Student: The target, a helix-turn-helix DNA binding domain protein, has this sequence: MTAPNYRHARDIPDTVFLHAVFAGQRAMHGAAMRQDVTRLLGGLPADAPVPAAEVPGVPWKVVVAKFRRVAGRGLVDGCDCGCRGDWELTNKGRRILLIATILDTVVWCAQ

The starting design, a 73-residue minibinder, has this one: QSEQIRRRLERILREVRDLRRAEPGGRRDYDALIQLSYRAKGVKYDKDSPEAKKKLKEILAEMLPILKRIVEQ

A model of the two together, with the target as the first chain:
């Protein structure tokens, strides 16, 4: 129950995914690489010495599909070209993540 | 713990400021969120302090109507 098991893009909650993009952007000076987001979704540091293809429970095809879906909704912008992919949150994506962060903080305070 | 909540509040404030800069049309709403964020940061949050948790919860709940407007833009 502590490890993810994402089989489809829709299994990754939007807020979890957007948070991973946000964290990857901060780790890489402004743009998140697909490989770093994959590691973060798996609970690893963005720069973990684990190949992105070997992150347990986070298949690369699922991550690519999720990027495409959220990009089509205007939540991220970027290019999944070649070996890296360079992605960043749009302002719309940042608004959604901010709201999720505030709501999560409210829940945390209620515990 | 109190350090975790402080880091969350600092992240919230930073993101509100960044969005205010990026989206001039929402300035009033982001200014209100900034003020509420400062109020939340001013709450001394010690472990096992139900008064602090209640105050933080009230301040964050005041953000909800503003957030709904921002989402609906």

Where do they meet?

Tutor: The binder's first and third helices lie against a mostly helical site: target H19, F22 and the stretch from N91 to Q111. It offers nonpolar L98, I99, I102 and W108, alongside charged R94, R95 and D104. All structures and binding effects here are a model's predictions, presumably reasonable but unmeasured.

Student: How does predicted affinity change with the binder mutation R11->M?

Tutor: It holds steady, so the baseline stays. Arginine hydrogen-bonds to target H19 and T101, whereas methionine rests against F22 and L97. Nonpolar contact seems to compensate for the lost bonds.

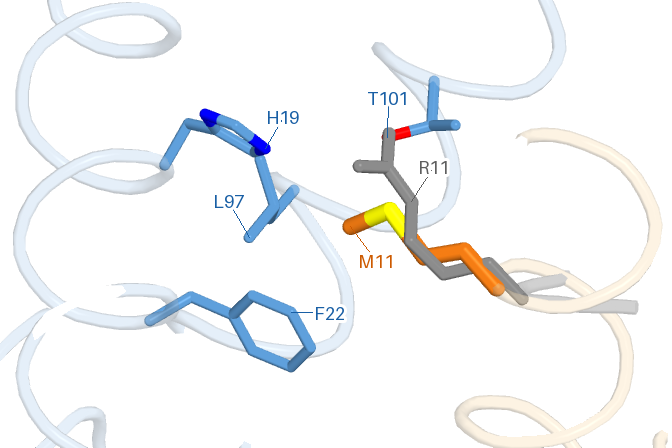
R11->M near target H19, F22, L97 and T101, with the old side chain gray, the new orange and target residues blue. Throughout, dashed lines are the polar contacts of just the one model drawn; some don't hold up in repeat predictions, and the text doesn't count them.

Student: What does I70->T do to binding?

Tutor: It enhances predicted binding and becomes the baseline. Both residues, in the binder's final loop, touch target R95, and polar threonine may suit that charged neighbor better. Contacts also shift elsewhere, with binder I12 and E15 reaching target L98, so the cause is uncertain.

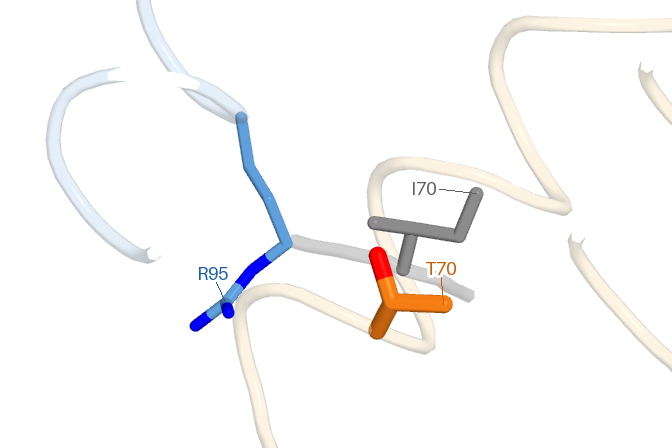
I70->T beside target R95.

Student: Is binding impaired by E23->D + T70->V?

Tutor: Yes, in the model. At loop position 23, the shorter aspartate keeps the salt bridge to target R95 but leaves N91. Valine still touches R95, without threonine's hydroxyl. Either mutation could be responsible.

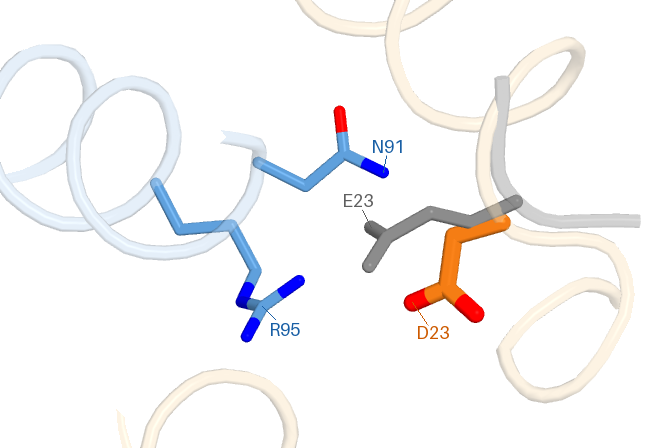
E23->D with target N91 and R95.

Student: Is L19->F an improvement over the baseline?

Tutor: No, it's a large predicted step backward. This first-helix leucine nestles against target N91, R94 and R95. Phenylalanine trades N91 for L98, and contacts with target W108 and C109 are lost farther away. The ring is probably too bulky to sit there without shifting the helix.

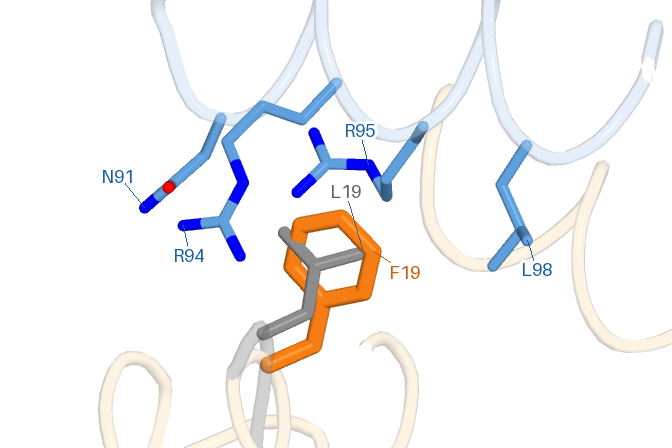
L19->F among target N91, R94, R95 and L98.

Student: Would L19->Q + L60->I bind more weakly or more strongly?

Tutor: Much more weakly, most likely, and the model finds no reliable placement. Glutamine makes position 19 polar, while isoleucine changes the shape of a third-helix residue resting on target T105 and V106. This variant can't separate their effects.

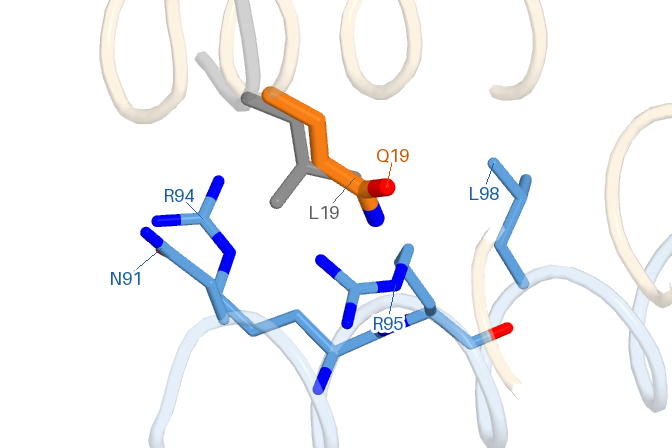
L19->Q among target N91, R94, R95 and L98.

Student: Is R11->E + K53->D beneficial, detrimental or neutral?

Tutor: Detrimental, by prediction, and the binder sits differently. R11 only grazes target H19 and T101 in this baseline, while K53 hydrogen-bonds to the backbone of target Q111. Neither acid keeps a stable contact. Reversing both charges may disfavor the original placement.

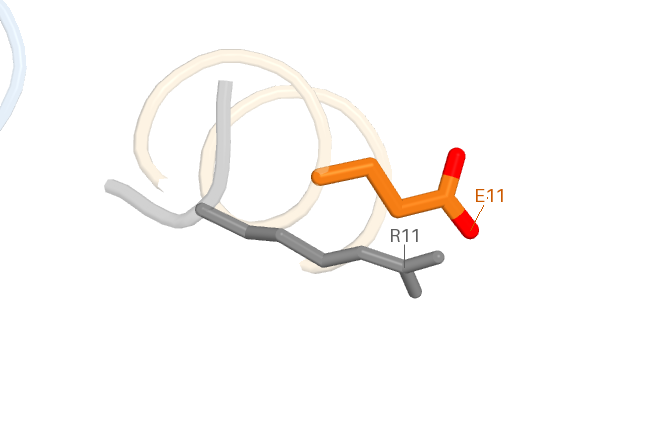
R11->E, with the old binder laid onto the new pose and no target residue close enough to draw.

Student: What happens to predicted affinity with Y30->R + L64->M?

Tutor: It falls sharply, leaving no trustworthy pose. Y30, in the second helix, brushes target R95, which an arginine might repel. L64, in the third, lies against target I102 and L103, where flexible methionine might fit less well. Both explanations remain possible.

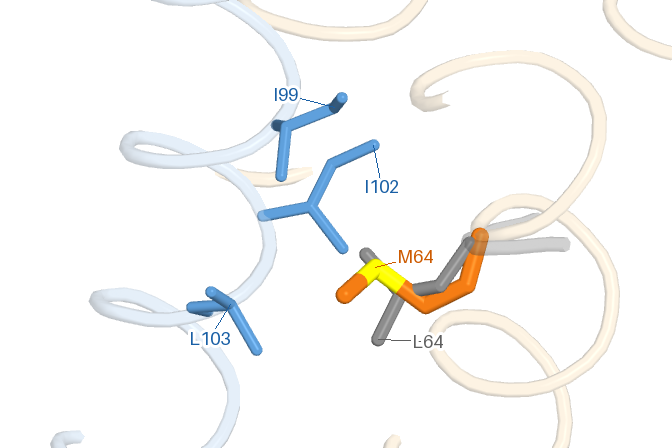
L64->M laid onto the earlier design's pose, near target I99, I102 and L103.

Student: How does I12->T affect binding?

Tutor: It severely impairs predicted binding, with no dependable pose. From the first helix, I12 presses against target L98 and I102. Threonine is smaller and brings a hydroxyl, presumably a poor match for that greasy patch.

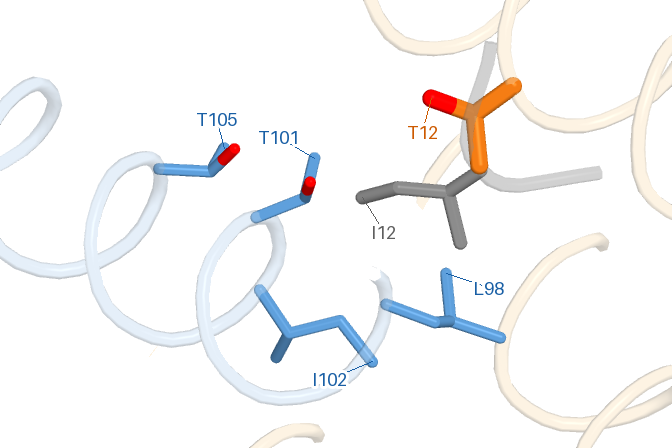
I12->T laid onto the earlier design's pose, near target L98, T101, I102 and T105.

Student: Does L19->D impair binding?

Tutor: Yes, heavily in the model, which cannot settle on a placement. An acid might seem suited to target R94 and R95, but leucine probably uses the hydrocarbon stems of those arginines, which short, charged aspartate would cover poorly.

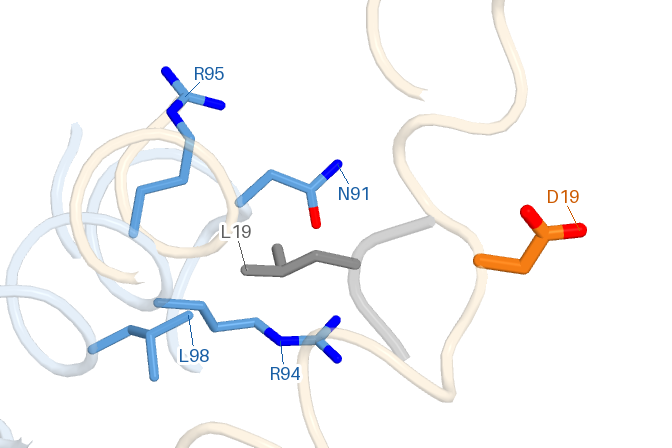
L19->D laid onto the earlier design's pose, near target N91, R94, R95 and L98.

Student: Does E15->Q improve on the baseline?

Tutor: Yes, it's a predicted improvement and is carried forward. Glutamate, in the first helix, touches target F22 and L98. Glutamine keeps these, adds L97 and T101, and hydrogen-bonds to T101 and the L98 backbone. Its neutral amide can donate hydrogen bonds, and is probably easier to bury than a charge.

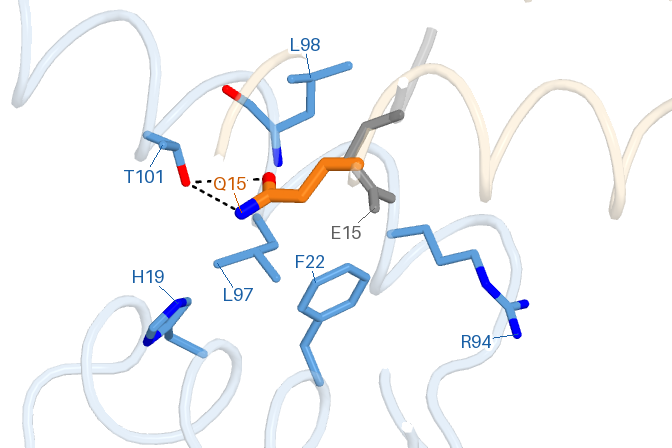
E15->Q among target H19, F22, R94, L97, L98 and T101.

Student: Would L19->Q alone bind more weakly or more strongly?

Tutor: Far more weakly, the model suggests. Leucine now contacts target R94, R95 and L98, while glutamine retains only R94. With the phenylalanine and aspartate results, this suggests that both leucine's size and its nonpolar character matter.

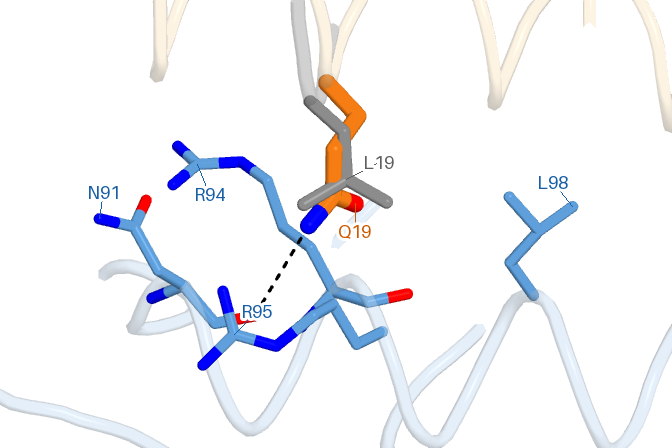
L19->Q beside target N91, R94, R95 and L98.

Student: Which label fits R14->K: beneficial, detrimental or neutral?

Tutor: Neutral, as predicted. This first-helix arginine just skims target F22 and R26. Lysine lies against both but still puts a positive charge near R26, so the chemistry changes little.

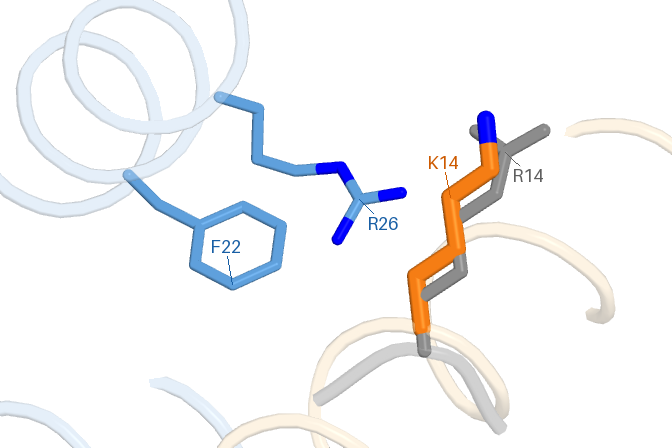
R14->K near target F22 and R26.

Student: How does predicted affinity respond to L67->M?

Tutor: It stays level. Both side chains reach from the third helix to target L98 and I99, so another nonpolar residue of similar size apparently serves.

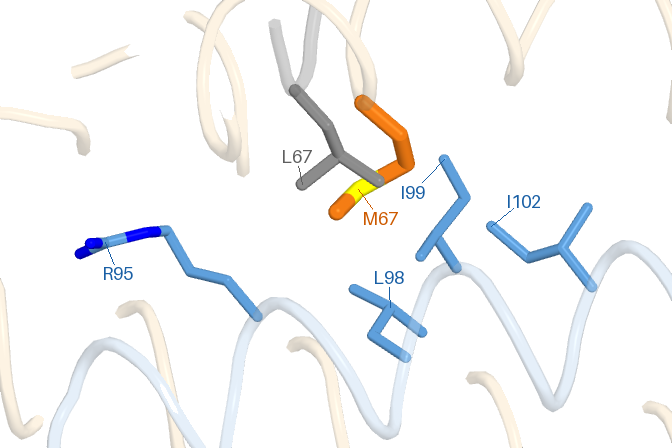
L67->M near target R95, L98, I99 and I102.

Student: What does R14->Q + E23->P do to binding?

Tutor: It leaves predicted binding about unchanged. Glutamine gains a hydrogen bond to target R26, while proline gives up glutamate's hydrogen bond to N91 and salt bridge to R95. The effects may cancel, or both may be small.

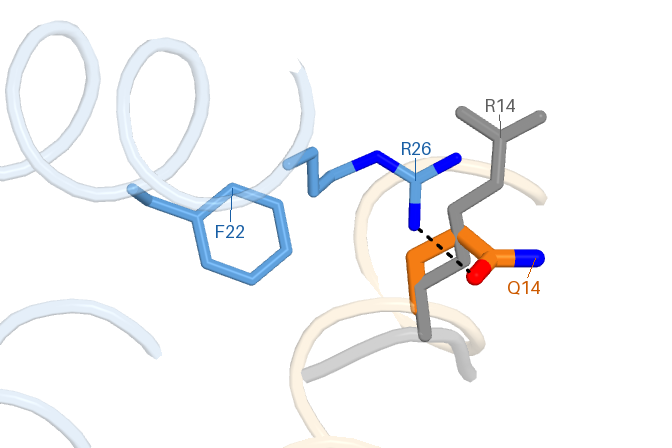
R14->Q near target F22 and R26.

Student: Is binding impaired by Q4->E + E23->D?

Tutor: Not at all; predicted binding is enhanced, and this becomes the baseline. Early in the first helix, E4 stays against target W108 but loses glutamine's hydrogen bond. D23 still touches target N91, without that hydrogen bond or the R95 salt bridge. Those losses don't explain a gain, though new contacts might: binder Y30 hydrogen-bonds to target R95, and binder K57 and L64 reach target C109 and L103. Neither mutation can be credited alone.

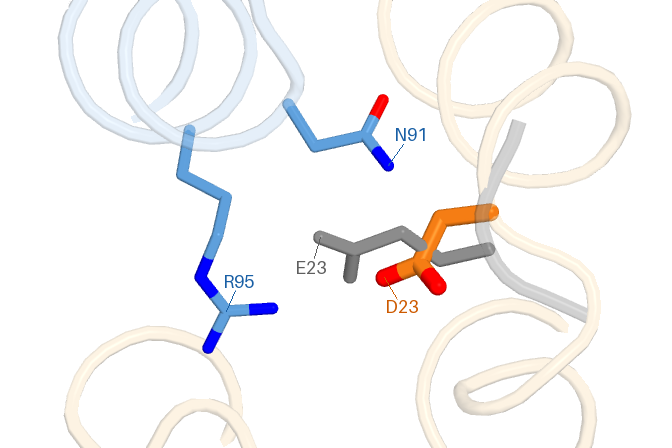
E23->D near target N91 and R95.

Student: Is the reversal Q15->E an improvement?

Tutor: No, the model ranks it a step backward. Glutamate keeps only target F22, losing the packing on L97, L98 and T101 and the hydrogen bonds. That supports the case for an amide here.

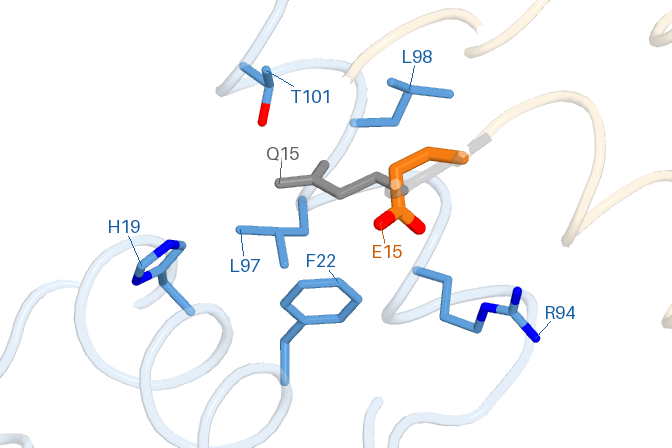
Q15->E among target H19, F22, R94, L97, L98 and T101.

Student: Would E72->A bind more weakly or more strongly?

Tutor: Probably neither; the predictions are roughly equal. This position in the binder's tail makes no lasting target contact with either residue.

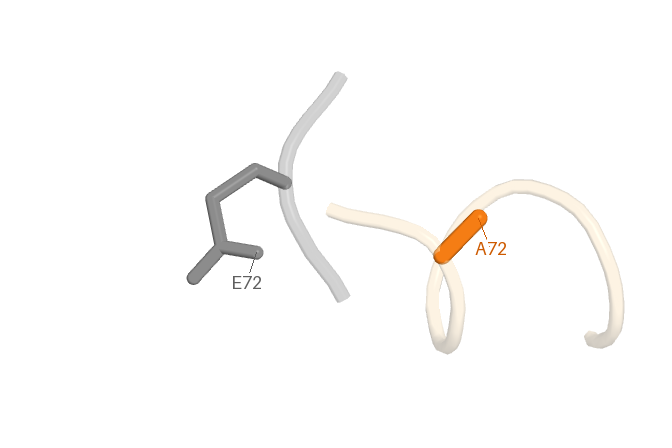
E72->A, with the old binder laid onto the new pose and no target residue close enough to draw.

Student: Is R69->K beneficial, detrimental or neutral?

Tutor: Neutral, in the model. The mutation keeps the positive charge in the final loop, and neither side chain consistently meets the target.

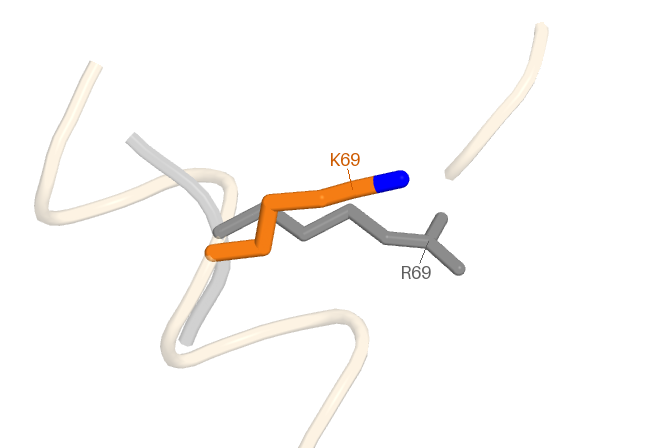
R69->K, with no target residue close enough to draw.

Student: What does R14->A + V16->I do to predicted affinity?

Tutor: It holds steady. Alanine touches target F22, which arginine only grazes, and isoleucine rests on target L98 as valine does. The first helix seems to accommodate both.

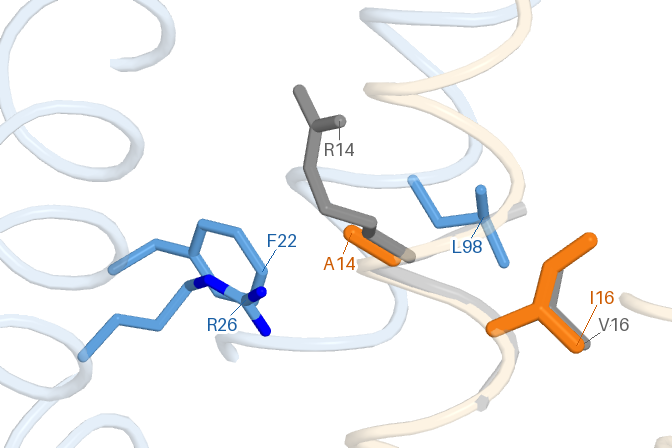
R14->A + V16->I near target F22, R26 and L98.

Student: Which design comes out best overall?

Tutor: The one carrying Q4->E + E15->Q + E23->D + I70->T. Its predicted binding is far better than the start's, and its interface is modelled confidently. Its sequence is: QSEEIRRRLERILRQVRDLRRADPGGRRDYDALIQLSYRAKGVKYDKDSPEAKKKLKEILAEMLPILKRTVEQ

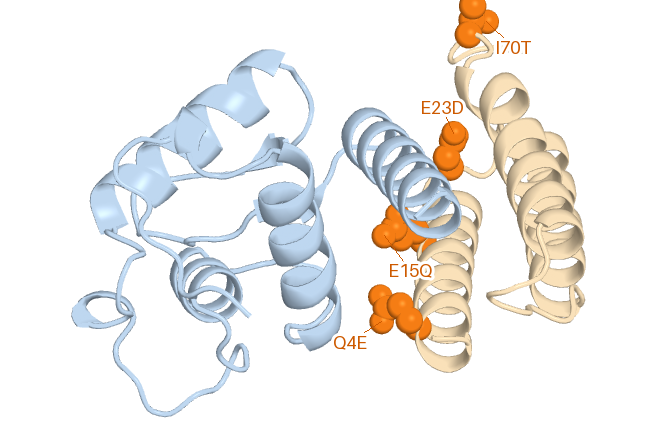
The final complex, with the target pale blue, the binder pale orange and side chains that differ from the start as orange spheres.

Student: So what does this target want from a binder?

Tutor: The predictions favor a nonpolar core: binder I12 against target I102, and L19 against target N91, R94 and R95. Binder L60, L64 and L67 cover target I99 through V106, though only 67 is varied alone, and it accepts methionine. Position 15 favors glutamine, hydrogen-bonded to target T101 and the L98 backbone, and position 70 favors threonine over isoleucine. Binder E4 and D23 are supported only as a pair, while 14, 69 and 72 tolerate the changes tried.

The predictions argue against threonine at 12, an acid at 15, and aromatic, polar or acidic replacements at 19. They also disfavor R11->E + K53->D, Y30->R + L64->M and E23->D + T70->V, without showing which mutation in each pair is responsible.